Sequence changes in a helical minibinder against a sea cucumber phospholipase A2

The target was a basic phospholipase A2, similar to the vipoxin B chain, from the sea cucumber Stichopus japonicus; the chain used may be one domain of the protein. Enzymes of this family cut phospholipids, the main lipids of cell membranes. The structures and the outcomes described here were all computed, sensible estimates from a structure prediction model and not laboratory measurements.

Target sequence: MKSLVILLAMVGFGQSSFNQFVSMIDCTCDRYSLEYLGYGCWCGPGGKRRPLDATDRCCQVHDYCWDALKHSVCGGSNPYFETYDVVKRGCGRRRPTIICGLASNNACKEALCVCDRTAARCLQSNENTFNNRYRYYSNFRC

The site was formed largely by target helices. One stretch ran from R57 through Q60, V61, Y64, C65 and A68 to H71, and another from A107 through E110, A111 and V114 to T118. Loop residues, among them R50, V73 and C100, lay at its edges. The surface was therefore mixed, with a greasy middle, basic arginines at one side and an acidic residue, E110, at another.

The binder was a minibinder of 66 residues, built mainly from two helices.

Starting sequence: QTLEEEKQSLKELEEFLKELKKIAKKHAKNGDDDDDDEDELRKAFDKVIEAISEKIEERREALKQQ

Predicted complex (target, then binder):
């Protein structure tokens, strides 16, 4: 059974790219996506100032990537409500594979998938410096 | 997809790439002093730019082969 957090995200208001991003994190990382909720200054609502570490910087880049989608290829819509086709293979193994850009080929969906995939790989590559002190970090401290 | 749709998708991806580069430049200006965080941000952001550039080149090549 998947974690309660993943289950709750999957039963929200329909399919969403946020649910797909959560699934990518769970595929690539050895920790649950919940552990990133509210991490640092960028892994959660809002985002400001310097990221606290490499993990927080992954979230900063992802936030900027989504912002760029809103101002260009996705026509001002909120990327949270888009969905894309993605193939995930080898999840929970040493070298998971995430394939974007399948034949369903809307430019917004393809770009959104790339934003999410890049962030999931960034989080994976920085797991060894993950800092539990930065979970649920107060926005006042940013 | 029709030729027109593929040309439009390519144009949209190119506009997205421009927006990513604009964001990268904005943050480079803000960190003009000895700021290793700016270098790390730019390195991380370049991975997104590289991935999108690869998708754009794939679409350009596909358009040439028709």
């Amino acid at each position: 059974m998947k974690s309660l957090v993943i289950l709750l995200a999957m039963v929200g208001f329909g399919q969403s790219s946020f649910n797909q991003f959560v699934s990518m994190i769970d595929c690539t990382c050895d920790r649950y996506s919940l552990e990133y909720l509210g991490y640092g200054c960028w892994c959660g609502p809002g985002g400001k100032r310097r990221p606290l570490d490499a993990t927080d910087r992954c979230c900063q880049v992802h936030d900027y990537c989504w912002d760029a989608l809103k101002h260009s290829v996705c026509g001002g819509s909120n990327p949270y409500f888009e969905t894309y086709d993605v193939v995930k293979r080898g999840c929970g193994r040493r070298r998971p594979t995430i394939i974007c850009g399948l034949a369903s080929n809307n430019a917004c969906k393809e770009a959104l998938c790339v934003c999410d995939r890049t962030a999931a790989r960034c989080l994976q590559s920085n797991e060894n410096t993950f800092n539990n002190r930065y979970r649920y970090y107060s926005n006042f401290r940013c | 997809q029709t030729l027109e749709e593929e040309k439009q998708s390519l144009k949209e991806l190119e506009e997205f790439l421009k927006e990513l580069k604009k964001i990268a430049k904005k943050h480079a200006k803000n960190g003009d002093d000895d700021d290793d965080d700016e270098d790390e941000l730019r390195k991380a952001f370049d991975k997104v730019i590289e991935a999108i550039s690869e998708k754009i080149e794939e679409r350009r090549e596909a358009l040439k082969q028709q």

In helix 1 of the binder, L13, F16, L20 and I23 faced the greasy part of the target, and F16 reached A68, L69, V73 and A111. In helix 2, L41, F45, V48 and I52 did similar work. Charged residues framed them: D37 formed salt bridges with target R50 and R57, R59 formed one with E110, and K55 hydrogen-bonded to the backbone of C100. In each trial, changes were made to the best design so far, called the parent sequence. A change was carried forward only if its trial scored above that parent.

The first trial combined E19T and R59E. In the parent sequence, E19 on helix 1 lay against target A68 and H71, while R59, near the end of helix 2, held its salt bridge with E110. The pair was predicted to weaken binding by a large margin, and the parent was kept. T19 still touched A68 but no longer H71, E59 had no steady partner, and K55 lost its hydrogen bond to C100. A likely reason is that R59E placed a negative charge near the negative E110, though the two changes were not separated.

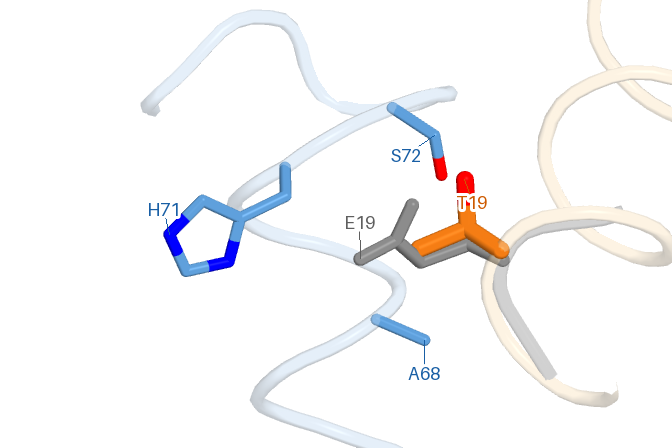
Close-up of E19T, with the old side chain in gray, the new one in orange and target residues A68, H71 and S72 in blue. Dashes in these pictures mark polar contacts in a single prediction; the text counts only contacts that most of the models share.

The second trial joined F16I, D35E and A44I. F16 filled the greasy patch around A68, L69, V73 and A111; D35 had no steady partner, and A44 only brushed V61. The triple variant scored far below the parent sequence, which stayed in place. The model gave no trustworthy placement for it, so its new contacts are unknown. The loss of the aromatic ring at 16 may have contributed, but the trial could not single it out.

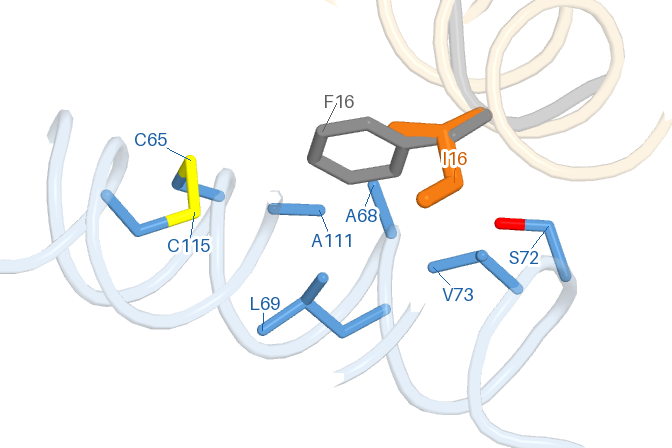
Close-up of F16I, laid onto the earlier design's pose, with target residues C65, A68, L69, S72, V73, A111 and C115.

L13A and D35S came next. L13 on helix 1 rested against target A107, and D35 again had no steady contact. Predicted binding fell steeply, so neither change was kept. No reliable pose was obtained. Alanine is much smaller than leucine and would offer A107 less greasy surface, which is a plausible cause, although D35S was present too.

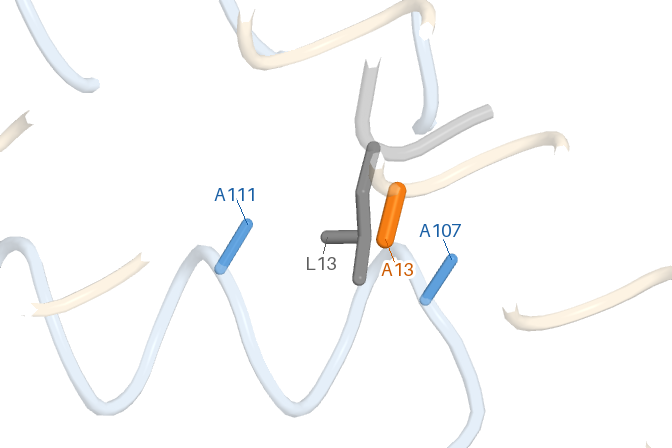
Close-up of L13A, with target residues A107 and A111.

The fourth trial paired D37Q with I52L. D37, early in helix 2, bridged the two arginines R50 and R57, and I52, further along the same helix, lay on A111 and V114. The double variant was predicted to weaken binding, clearly though not drastically, and the parent was retained. Q37 stayed near R50 and hydrogen-bonded to R57, but glutamine carries no charge and could not form a salt bridge. L52 kept only a slight touch on V114. Either loss could have mattered.

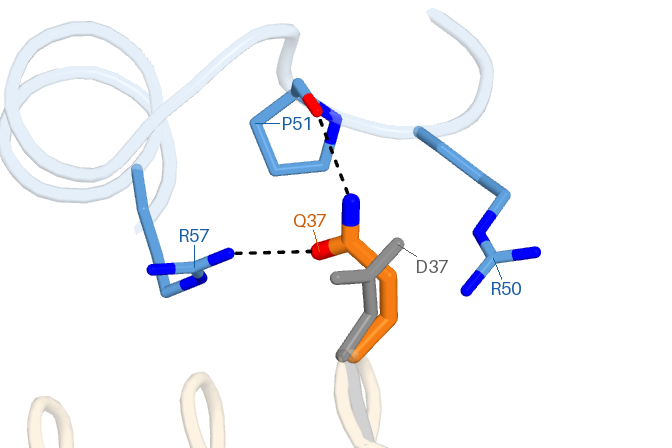
Close-up of D37Q, with target residues R50, P51 and R57.

E12K and V48S were then tried together. E12 grazed V73 and A107, and V48, in the middle of helix 2, sat on T118. This variant scored far below the parent sequence and was dropped. K12 settled against V73, whereas S48 made only faint contact with C65, V114 and T118; K55 also lost its hydrogen bond to C100. Serine is smaller and more polar than valine, which probably suited this spot less well, but the part played by E12K remained open.

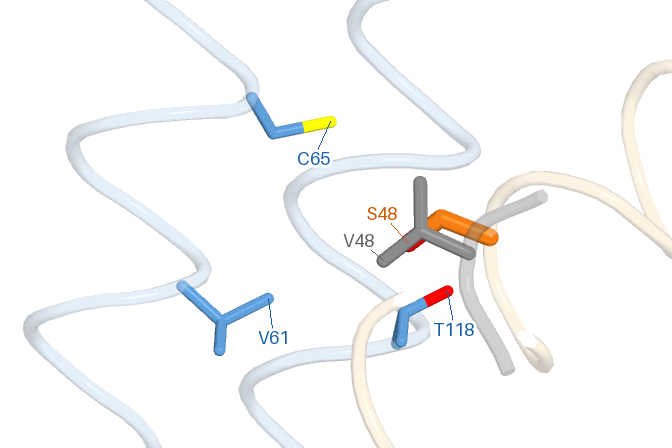
Close-up of V48S, with target residues V61, C65 and T118.

In the sixth trial the changes were F16L, E19R and L41V. The old residues covered three separate areas: F16 the patch from A68 to A111, E19 the neighboring A68 and H71, and L41 the target's R57 and Q60. A large loss of binding was predicted, and the parent stood. With no dependable pose, the contacts could not explain it. Leucine is greasy but lacks phenylalanine's ring, so a poorer fit at 16 is one possibility among three.

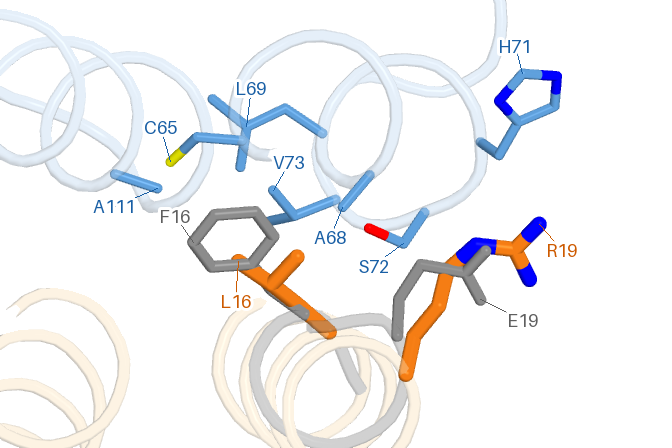
Close-up of F16L and E19R, with target residues C65, A68, L69, H71, S72, V73 and A111.

The next variant carried E19F, V48N and R59K. It altered the E19 contacts with A68 and H71, the V48 contact with T118 and the R59 salt bridge with E110. It too scored far below the parent sequence, and nothing was carried forward. The model again reached no firm placement. R59K kept the positive charge, so charge alone does not account for the result; a polar asparagine at the largely greasy position 48 is a reasonable suspect, though not an isolated one.

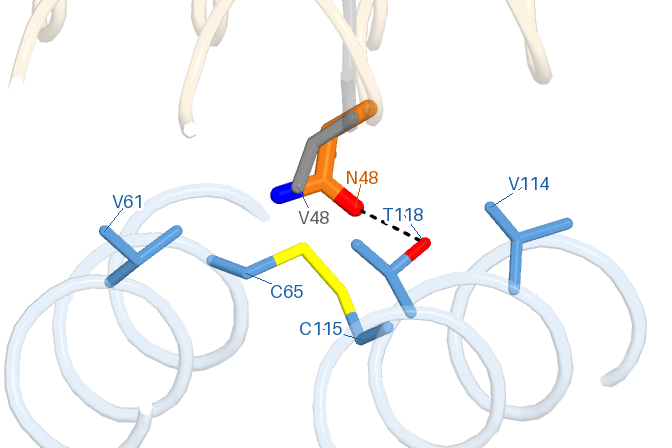
Close-up of V48N, with target residues V61, C65, V114, C115 and T118.

Trial eight brought together S9A, L13R and R59E. S9 skimmed A107 near the start of helix 1, L13 lay firmly on the same target residue, and R59 paired with E110. Binding was predicted to be much weaker, and the parent sequence was unchanged. No credible pose emerged. L13R put a charge where a greasy side chain had been, and R59E reversed a charge facing E110; both are plausible faults, and their shares cannot be divided.

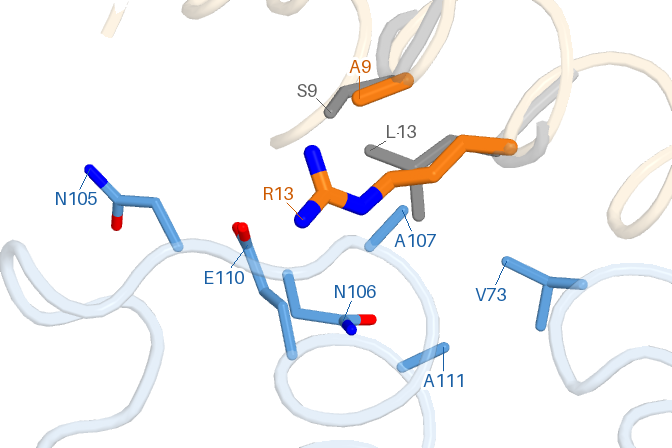
Close-up of L13R and S9A, laid onto the earlier design's pose, with target residues V73, N105, N106, A107, E110 and A111.

E40Q and V48I followed. E40 on helix 2 lay against target R57, and V48 against T118. Despite the modest size of both changes, the variant scored far below the parent, which was kept. Q40 still touched R57 and gained a hydrogen bond to it, and I48 added C65 to its contact with T118. Elsewhere, E19 lost H71 and K55 lost its hydrogen bond to C100. The local contacts do not explain so large a drop; the loss of negative charge beside R57 may be part of it.

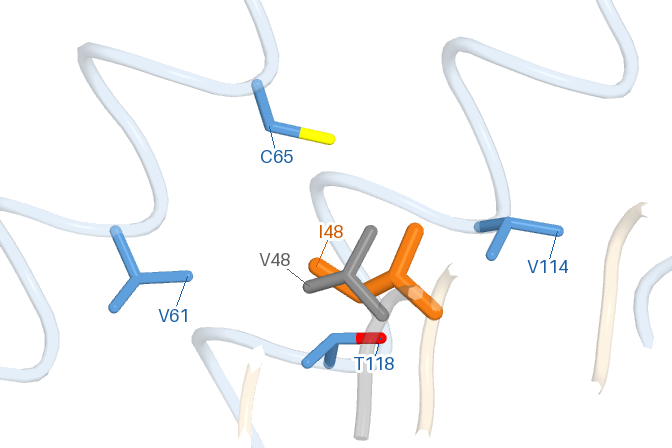
Close-up of V48I, with target residues V61, C65, V114 and T118.

In the tenth trial, S9A was combined with E19V. S9 made slight contact with A107, and E19 lay on A68 and H71. This pair was predicted to strengthen binding, and both changes were carried into a new parent sequence. A9 touched A107 as lightly as before, and V19 only brushed A68 and S72. E12 gained A107, and R59 gained L102, including a hydrogen bond to its backbone, while L20 and I23 gave up some contacts. An uncharged side chain may suit the ground beside A68 better than glutamate, but S9A was not tested apart.

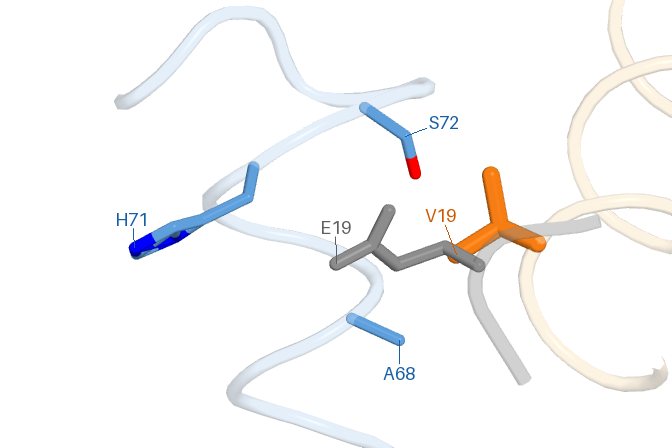
Close-up of E19V, with target residues A68, H71 and S72.

On this new parent, A44W and F45L were tried. A44 on helix 2 barely reached V61, and its neighbor F45 sat on V61 and Y64. The double variant scored far below the parent sequence, so A44 and F45 remained. W44 spread over V61, T118, R121 and C122, yet L45 kept only faint contact with V61 and Y64, and R59 lost its hydrogen bond to L102. More contact at 44 evidently did not compensate. The loss of an aromatic ring near Y64 is a likely contributor.

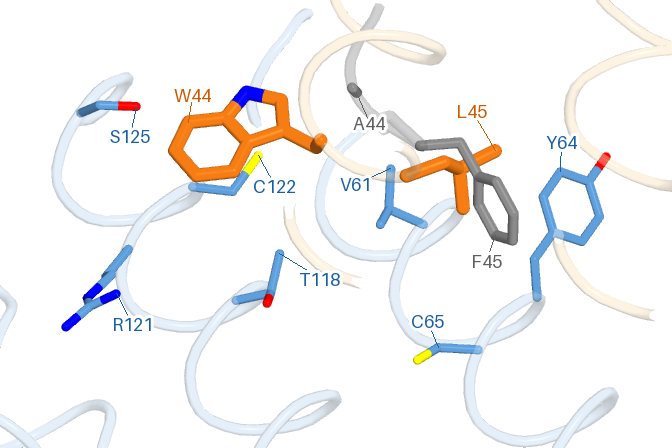
Close-up of A44W and F45L, with target residues V61, Y64, C65, T118, R121 and C122.

Q1M and E58L made up the twelfth trial. Q1, in the loop at the binder's start, grazed A103, and E58, late in helix 2, grazed L102. The variant scored about level with the parent sequence, and neither change was adopted. M1 lightly touched A103, N105 and N106, while L58 had no steady partner. D35 gained a salt bridge with R50, but K55 came close to R117, which has the same charge. Both edited positions lay at the rim, which fits a small net effect.

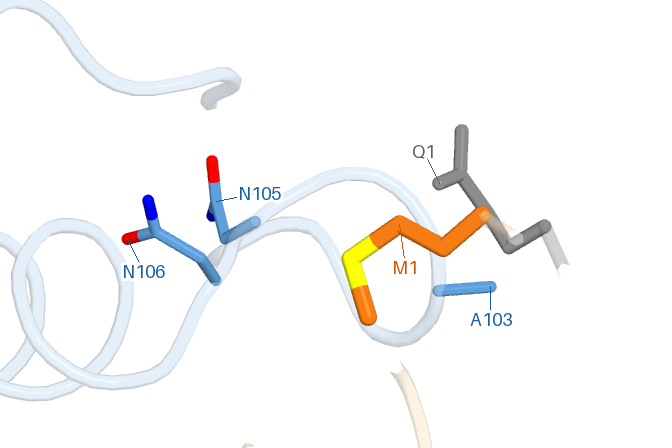
Close-up of Q1M, with target residues A103, N105 and N106.

Q1M returned in the next trial, now with H27R and F45L. H27, toward the end of helix 1, lightly touched Y64; F45 lay on V61 and Y64. A large weakening was predicted, and the parent was retained. M1 rested on N106 and R27 hydrogen-bonded to Y64, while the backbone of D37 hydrogen-bonded to R57. L45, however, again held V61 and Y64 only loosely. The smaller, ring-free side chain at 45 may explain part of the loss, with H27R as a second candidate.

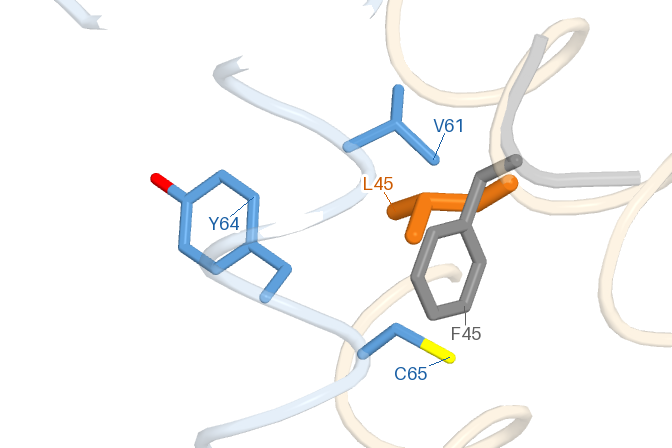
Close-up of F45L, with target residues V61, Y64 and C65.

The fourteenth trial changed F16 to methionine (F16M), I52 to tyrosine (I52Y) and E58 to serine (E58S). F16 and I52 both touched A111, F16 also reaching A68, L69 and V73 and I52 reaching V114; E58 merely skimmed L102. The variant was predicted to bind far more weakly, and the parent sequence stayed. Its pose was too uncertain to read contacts from. Changing two buried greasy positions at once probably disturbed the fit, but the blame cannot be assigned.

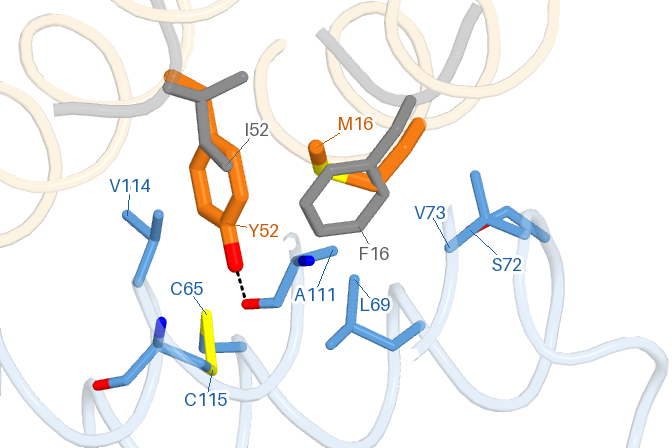
Close-up of F16M and I52Y, with target residues C65, L69, S72, V73, A111, V114 and C115.

Q1M, I52V and A62V were combined next. Q1 and A62 made only faint contacts, with A103 and L102 respectively, whereas I52 lay on A111 and V114. This variant scored far below the parent, and none of the three was kept. M1 settled on N106 and V62 still brushed L102, but V52 lost A111 and held V114 only lightly. Valine is one carbon shorter than isoleucine, and that missing reach is the likeliest explanation the contacts offer.

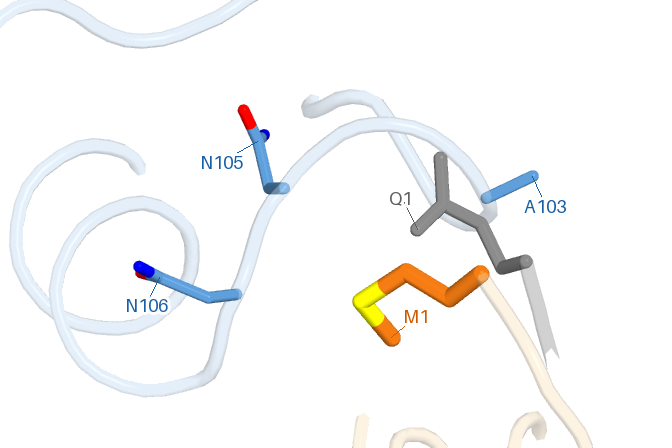
Close-up of Q1M, with target residues A103, N105 and N106.

The sixteenth trial joined Q1M, E6Q and L41Y. Q1 and E6 both lightly touched A103, and L41 on helix 2 lay on Q60 and Y64. The combination was predicted to strengthen binding, and all three changes entered the parent sequence. M1 now rested on A103, Q6 had no steady contact, and Y41 kept Q60 and Y64. V19 and L20 gained contacts, with A68 and S72 and with C65, although K55 lost its salt bridge with E110. Tyrosine's ring may suit a site containing Y64, but the gain belongs to the combination.

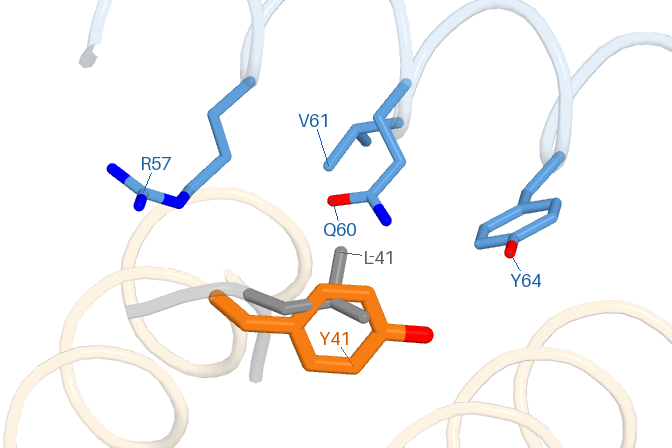
Close-up of L41Y, with target residues R57, Q60, V61 and Y64.

A44E was then tested with F45L. In the updated parent, A44 lay against R57, and F45 still covered V61 and Y64. Predicted binding dropped sharply, and both changes were discarded. E44 turned up on V61 and C122, L45 barely touched V61 and lost Y64, and L20 lost both C65 and A68. A charged side chain against the greasy V61 is an unfavorable match, and the ring at 45 was missing as well.

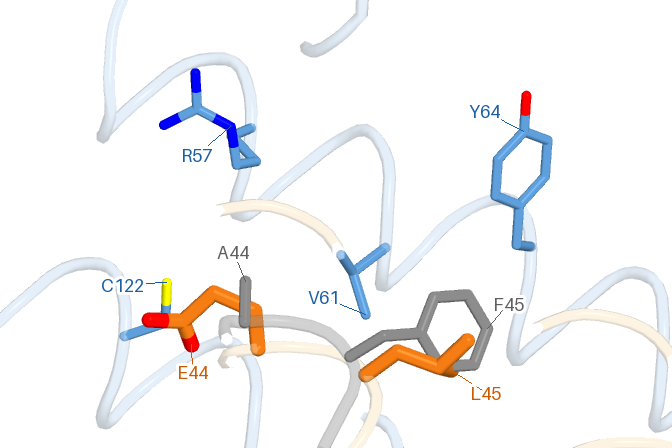
Close-up of A44E and F45L, with target residues R57, V61, Y64 and C122.

The eighteenth trial combined A44R, K55F and R59I. A44 touched R57. K55 hydrogen-bonded to the backbone of C100 and lay on E110 and V114, despite the like charge of nearby R117; R59 paired with E110 and hydrogen-bonded to the backbone of N105. The variant scored far below the parent sequence, which was left as it stood. No reliable pose was found. Two positive charges near the acidic E110 had been removed, a probable cause, while A44R added one near R57.

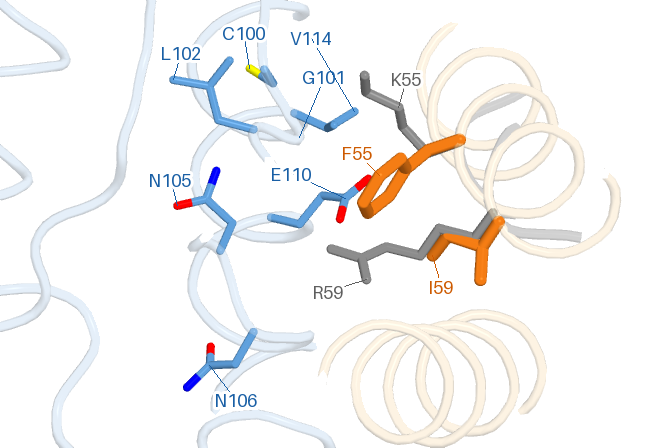
Close-up of K55F and R59I, laid onto the earlier design's pose, with target residues C100, G101, L102, N105, N106, E110 and V114.

The best design overall was therefore the parent from the sixteenth trial, carrying Q1M, E6Q, S9A, E19V and L41Y. It was predicted to bind more strongly than the starting design, and its modelled interface was confident.

Final sequence: MTLEEQKQALKELEEFLKVLKKIAKKHAKNGDDDDDDEDEYRKAFDKVIEAISEKIEERREALKQQ

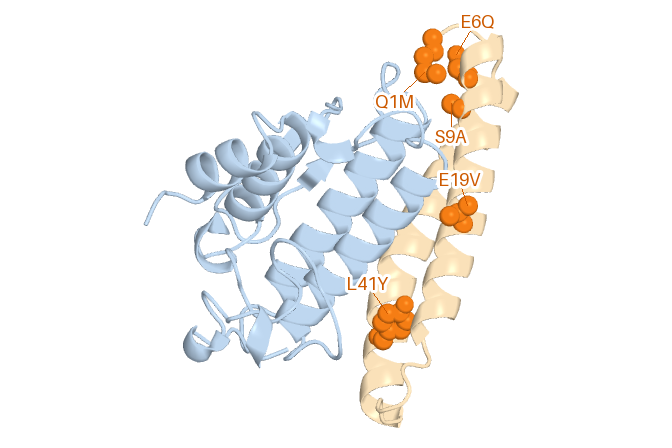
The whole final complex, with the target in pale blue, the binder in pale orange and the side chains that differ from the start as orange spheres.

Taken together, the predictions favored a binder with a greasy core and well-placed charges around it. On helix 1, L13 faced A107 and F16 filled the patch of A68, L69, V73 and A111. No substitute at either position appeared in a successful variant, including the greasy I, L and M at 16, although other changes were always present. On helix 2, F45 on V61 and Y64 seemed to call for an aromatic ring, since F45L was in three variants that fell far below their parents. V48 and I52 favored their original side chains: S, N and I at 48, and L, V and Y at 52, all came with losses.

At the edges, the predictions favored negative charge at D37 and E40, facing R50 and R57, and positive charge at K55 and R59, near E110. R59K was also in a losing variant, so charge may not be all that position 59 needs. Position 19 favored valine over glutamate, and position 41 accepted tyrosine, each within a winning combination. The start of the chain was tolerant, as Q1M appeared in variants with very different outcomes. What the predictions advise against is trimming the greasy core, placing charge within it, reversing the charge that faces E110, or enlarging A44, where I, W, E and R all came with large losses. Because every trial combined changes, these preferences remain provisional until single changes are tested.